Reading a minibinder interface on a COQ10 START domain

The target is a Coenzyme Q-binding protein COQ10 START domain-containing protein from Ochrophyta, possibly just one domain of it.

Target sequence: MKQIEDPSGLKTGLCVQDISSPSTDVWSQILSFNSYVGKVPKLKTCETYETKDEGEFKRIKVKMVIGVLPGYSYTCFYDHKYYKDKNSLTWSLDYEEYSDFDDVQGHWHVEDLEERRCRVFYAADLKMRGKVPGPVMNILSKKALREATGWVKRESEKATKARREGPAIPGGALPQQ

Starting binder: PTFEEDAREFLESSRENNPRRLFNAISAILGDGDMSWLDDEEKAFVEVLRKVVEENRERILEVYREFAQ

In silico complex, binder last:
């Protein structure tokens, strides 16, 4: 599946990836927030600070620090709701904390295709106003969608292969525009 | 736009929009900051930014005094 761009362009980022892993391996990667550093490009800090079972969903609050340039970073506190029965994770800012973005929200959704394949949907809506210098906005927007999503395919397929057969060859390139 | 134009825009806009974040960036750029986490284009931009910062060092240091301890 190809990356799908919102018709309005910069307002909403949309990504769809077909991953050669069971959905359980994909969710294992998405939900392991404490292991994101080193997997997600430009992520300096990723620390879970609250986890609570709310019945219908599991709430997971995560602090993330995203580096843009040396010494120039953004800190955001995210409130995730994991709906296991719906194969979905929604997230927004934790409004009880101070985050550097004006607002951001989004979701992951996973659809089982075959026993060893799934389709992963990602959407994010970022609200950044004239408080962000243009060159910083270019860095954040030009690569952000690919950097926020591509690691999931890479890390999931690596884990699947390692479990079955040992070391895997790194995943191939995705189509680019 | 050229990296030099972008670097000057970064400095001007950041000074007005988030001077604390700019102070931290200038400190890291003038220091021995690790850049291994940046791609090649971003590294090239940082090198130009470092040059522009050096060209404006005295003005920038006056701004720094507002945030230094």

The 69-residue starting design has three helices. Helix 1 lies against the target's K131 to V136 stretch, while helix 2 and the following loop cover target L69 to Y74. Helix 3 touches target L69 and P70 and pairs with nearby lysines. All structures and all gains or losses here are computed estimates, not measurements.

Every swap is in the binder, and each design is built on and compared with the current lead, initially the starting design.

1. R21W and A28Q. R21 rests on target Y72 and Y74, hydrogen-bonds to the S73 backbone and forms a salt bridge with D100, while A28 touches target P70. The pair is predicted to impair binding, and no reliable pose emerges. Losing the salt bridge or crowding P70 could each be responsible.

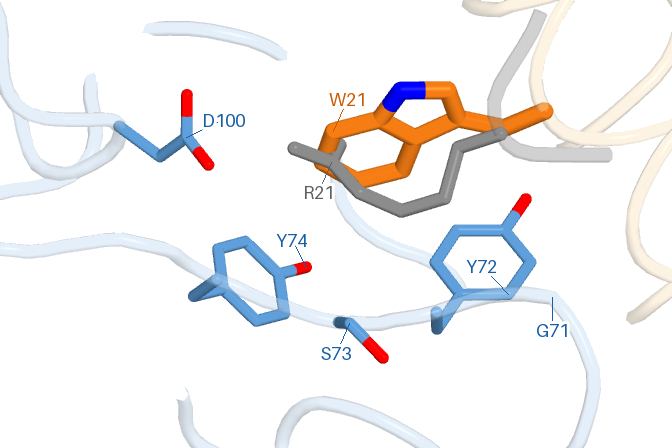
R21W near target Y72, S73, Y74 and D100, with the old side chain gray, the new one orange and target residues blue. Here and below, any dashes link polar atoms that lie close in one sampled model; the text goes by what most predictions agree on, which may be fewer bonds.

2. L22E and F45Y. L22 has no stable target contact, and F45 sits against target L69. Together the swaps are expected to hurt. The binder's placement becomes uncertain, perhaps because tyrosine brings a hydroxyl to a greasy patch, though the new charge at 22 may also matter.

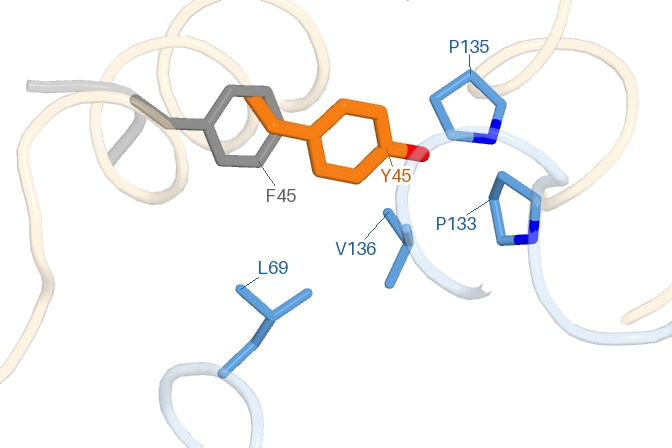
F45Y near target L69, P133, P135 and V136.

3. E42Y replaces a glutamate that forms salt bridges with target K42 and K143. This is predicted to impair binding severely. No dependable pose remains, probably because a neutral ring cannot replace the charge pairing.

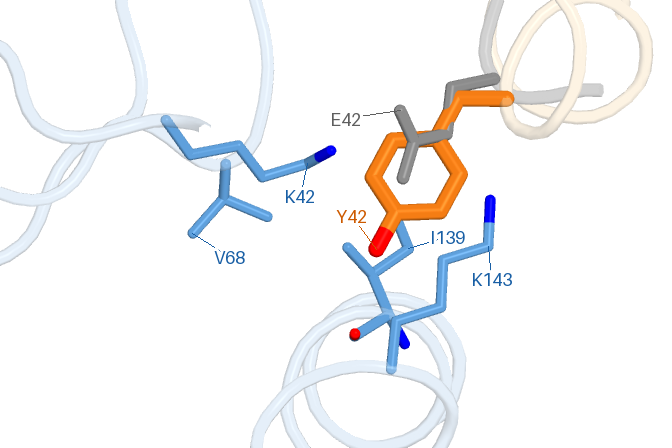
E42Y laid onto the earlier pose, near target K42, I139 and K143.

4. E9D and E41M. E9 leans on target P135, and E41 pairs with target K142. The combination is expected to hurt badly, and the docking is unresolved. Aspartate shortens the reach and methionine removes a charge, so either could be the cause.

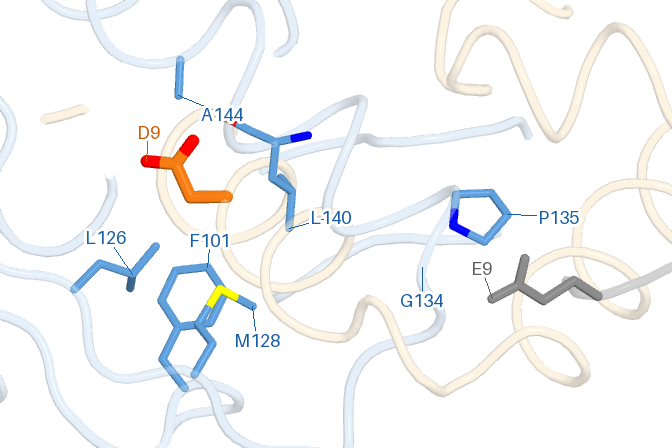
E9D laid onto the earlier pose, near target G134 and P135.

5. S14K and A25M. S14 only grazes target Y72 and P133, while A25 sits against Y72. These swaps are predicted to impair binding sharply, leaving no convincing pose. Both add bulk near the same tyrosine, which suggests crowding.

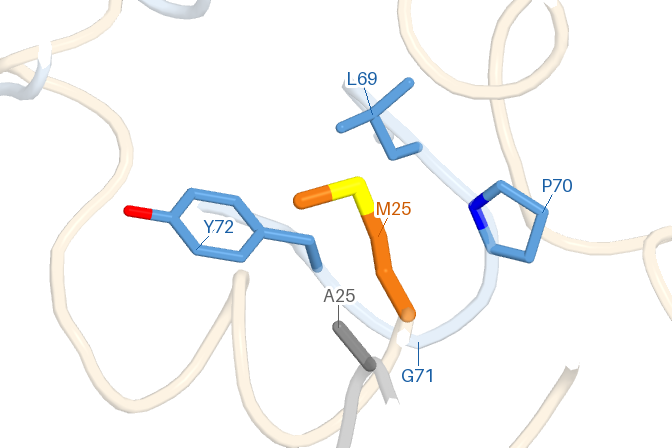
A25M laid onto the earlier pose, near target P70, G71 and Y72.

6. E9R reverses the charge of the residue lying on target P135. It is expected to hurt. The model cannot place the binder reliably, and a positive charge plausibly suits this lysine-rich surface poorly.

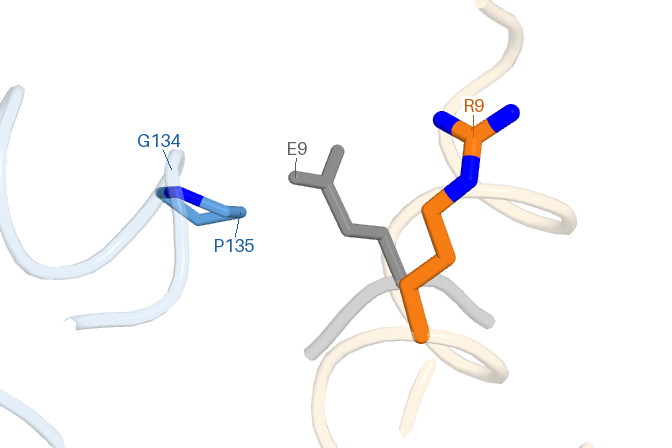
E9R beside target G134 and P135.

7. F10I changes the ring nestled among target L69, Y72, P133 and V136. The swap is predicted to impair binding, with no clear pose. Isoleucine is also hydrophobic, but is probably too small and branched to span this patch.

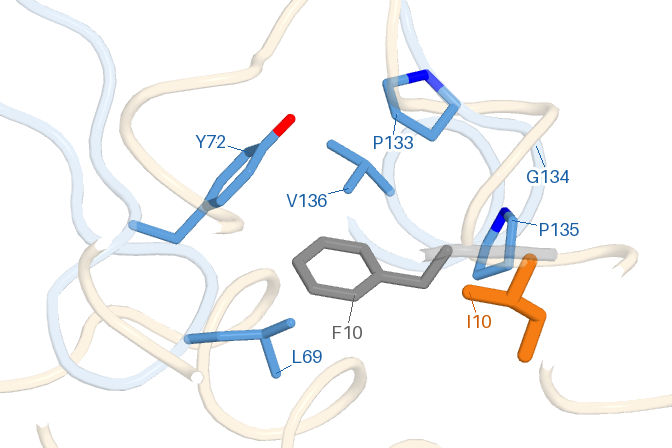
F10I laid onto the earlier pose, near target L69, Y72, P133 and V136.

8. L22G removes a helix 2 side chain with no lasting target contact. This is predicted to improve binding greatly, and the design becomes the current lead. G22 makes no steady contact either, but the pose shifts and binder E9 gains a hydrogen bond to the target's G134 backbone. The effect looks indirect, perhaps through altered packing of the binder's helices.

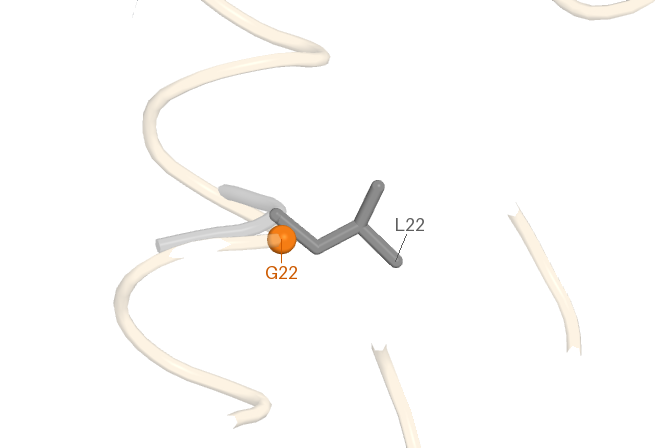
L22G, with no target residue close enough to draw.

9. D6Q and N18Q. D6 touches target P135, while loop residue N18 has no stable contact. The pair is expected to help, and both swaps join the current lead. Q6 stays on P135, and Q18 now brushes target Y72, R129 and K131. Extra reach at 18 may contribute, but the two effects cannot be separated.

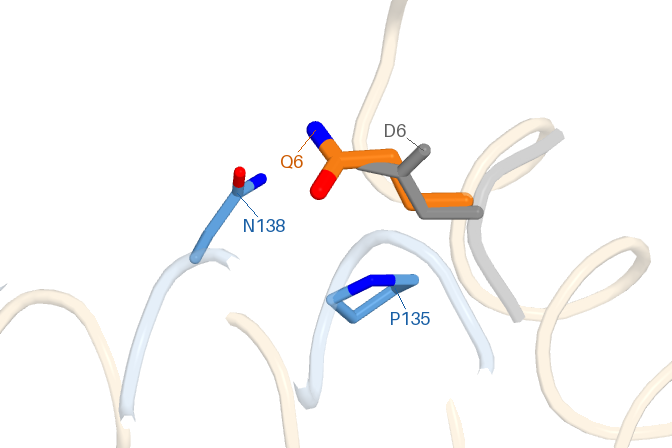
D6Q beside target P135 and N138.

10. A25P alters the helix 2 alanine resting on target Y72. The change is predicted to impair binding heavily. No trustworthy pose is found, likely because proline lacks the backbone NH that helical hydrogen bonding needs.

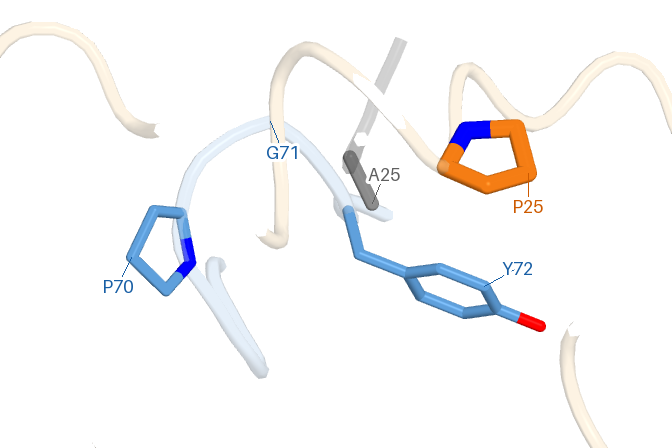
A25P laid onto the earlier pose, near target P70, G71 and Y72.

11. E42I. In the current lead, E42 pairs with target K42 and lies against I139. The swap is expected to hurt a great deal, and the pose is again uncertain. As with tyrosine, a hydrophobic side chain apparently cannot make up for the lost charge.

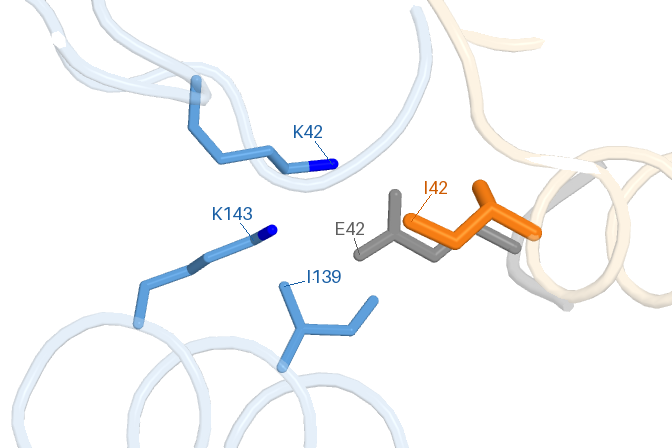
E42I laid onto the earlier pose, near target K42, I139 and K143.

12. R21K and V52I. R21 still engages target Y72, S73, Y74 and D100, and V52 in helix 3 has no steady target contact. This design is predicted to impair binding severely and yields no reliable pose. Both swaps are conservative, and the contacts do not explain the loss.

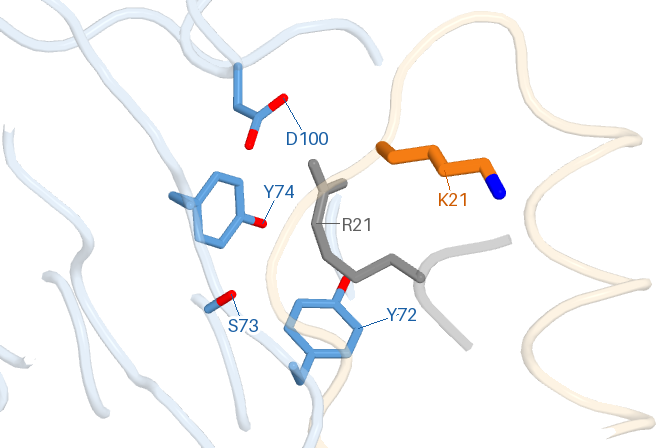
R21K laid onto the earlier pose, near target Y72, S73, Y74 and D100.

13. D39Y and F45W. In the current lead, D39 forms a salt bridge with target K142, and F45 covers target L69 and P135. The pair is expected to hurt substantially. Y39 lies against target K42 and R146 instead, and W45 keeps the same partners, but the pose moves and binder L38 loses target P70. The missing salt bridge, the larger ring or both may be responsible.

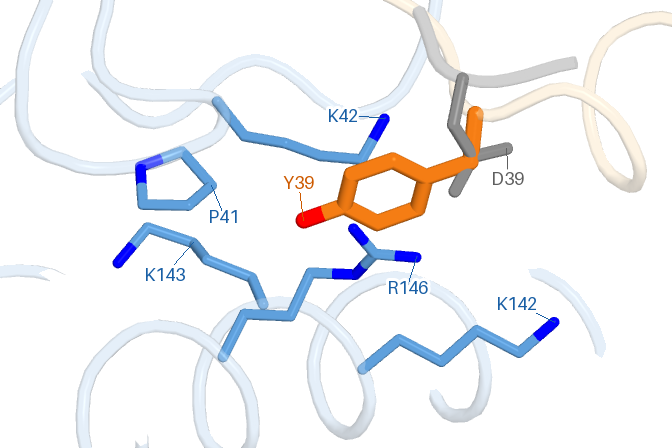
D39Y near target K42, K142 and R146.

14. R21K and G33A. R21 contacts target Y72, S73, Y74 and D100, while loop residue G33 has no stable partner. These swaps are predicted to improve binding, and both enter the current lead. K21 preserves the arginine's interactions and also packs against D100, while A33 reaches target P70. Lysine evidently can fit here, so design 12 may reflect V52I, though G33A could instead be compensating for R21K.

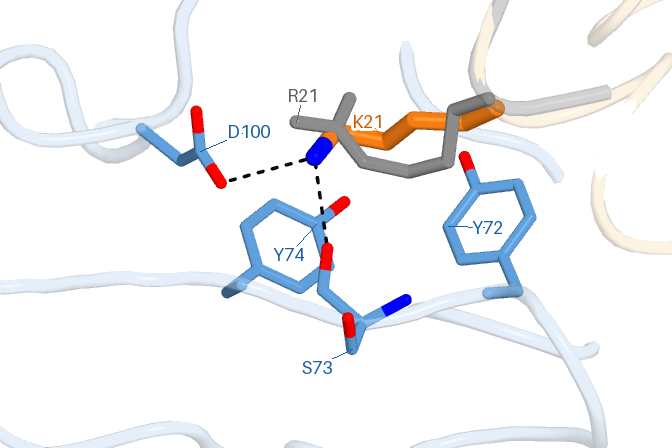
R21K beside target Y72, S73, Y74 and D100.

15. N17I replaces the helix 1 asparagine lying against target K131. It is expected to hurt considerably, and the binder has no well-defined placement. A branched, greasy side chain may suit this polar edge poorly.

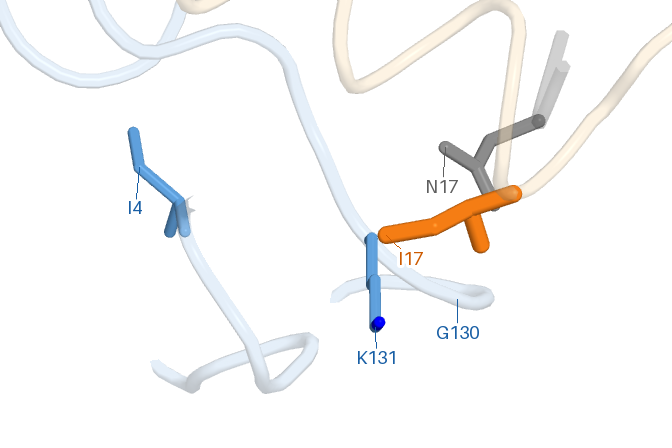
N17I laid onto the earlier pose, near target G130 and K131.

The best overall is design 14, carrying D6Q, N18Q, R21K, L22G and G33A. It has a confidently modelled interface and is predicted to bind far better than the start.

Final binder: PTFEEQAREFLESSRENQPRKGFNAISAILGDADMSWLDDEEKAFVEVLRKVVEENRERILEVYREFAQ

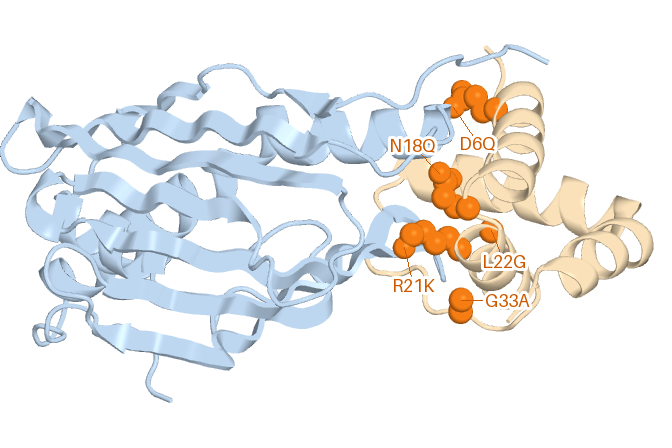
The final complex, with the target pale blue, the binder pale orange and side chains that differ from the start as orange spheres.

The predictions favor a hydrophobic center on target L69, P70, Y72 and P133 to V136. Binder F10 and F45 supply rings there, and W37, never varied, spans target K42, K44 and G67 to P70. Alanines at binder 25, 28 and 33 fit closely against target Y72 or P70.

Around that center, they favor a long positive side chain at binder 21 for target D100, acids at 39 and 42 for target K142 and K42, and E9 for the target's G134 backbone. Polar residues suit 17 and 18, with Q18 hydrogen-bonding to target Y72 and the K131 backbone in the final model. Glycine at 22 gives the largest predicted gain without steadily touching the target.

Single swaps argue against hydrophobic replacements at binder 17 or 42, arginine at 9, isoleucine at 10 and proline at 25. Extra bulk at 14, 25, 28 or 45 also looks risky, though that evidence comes only from paired swaps.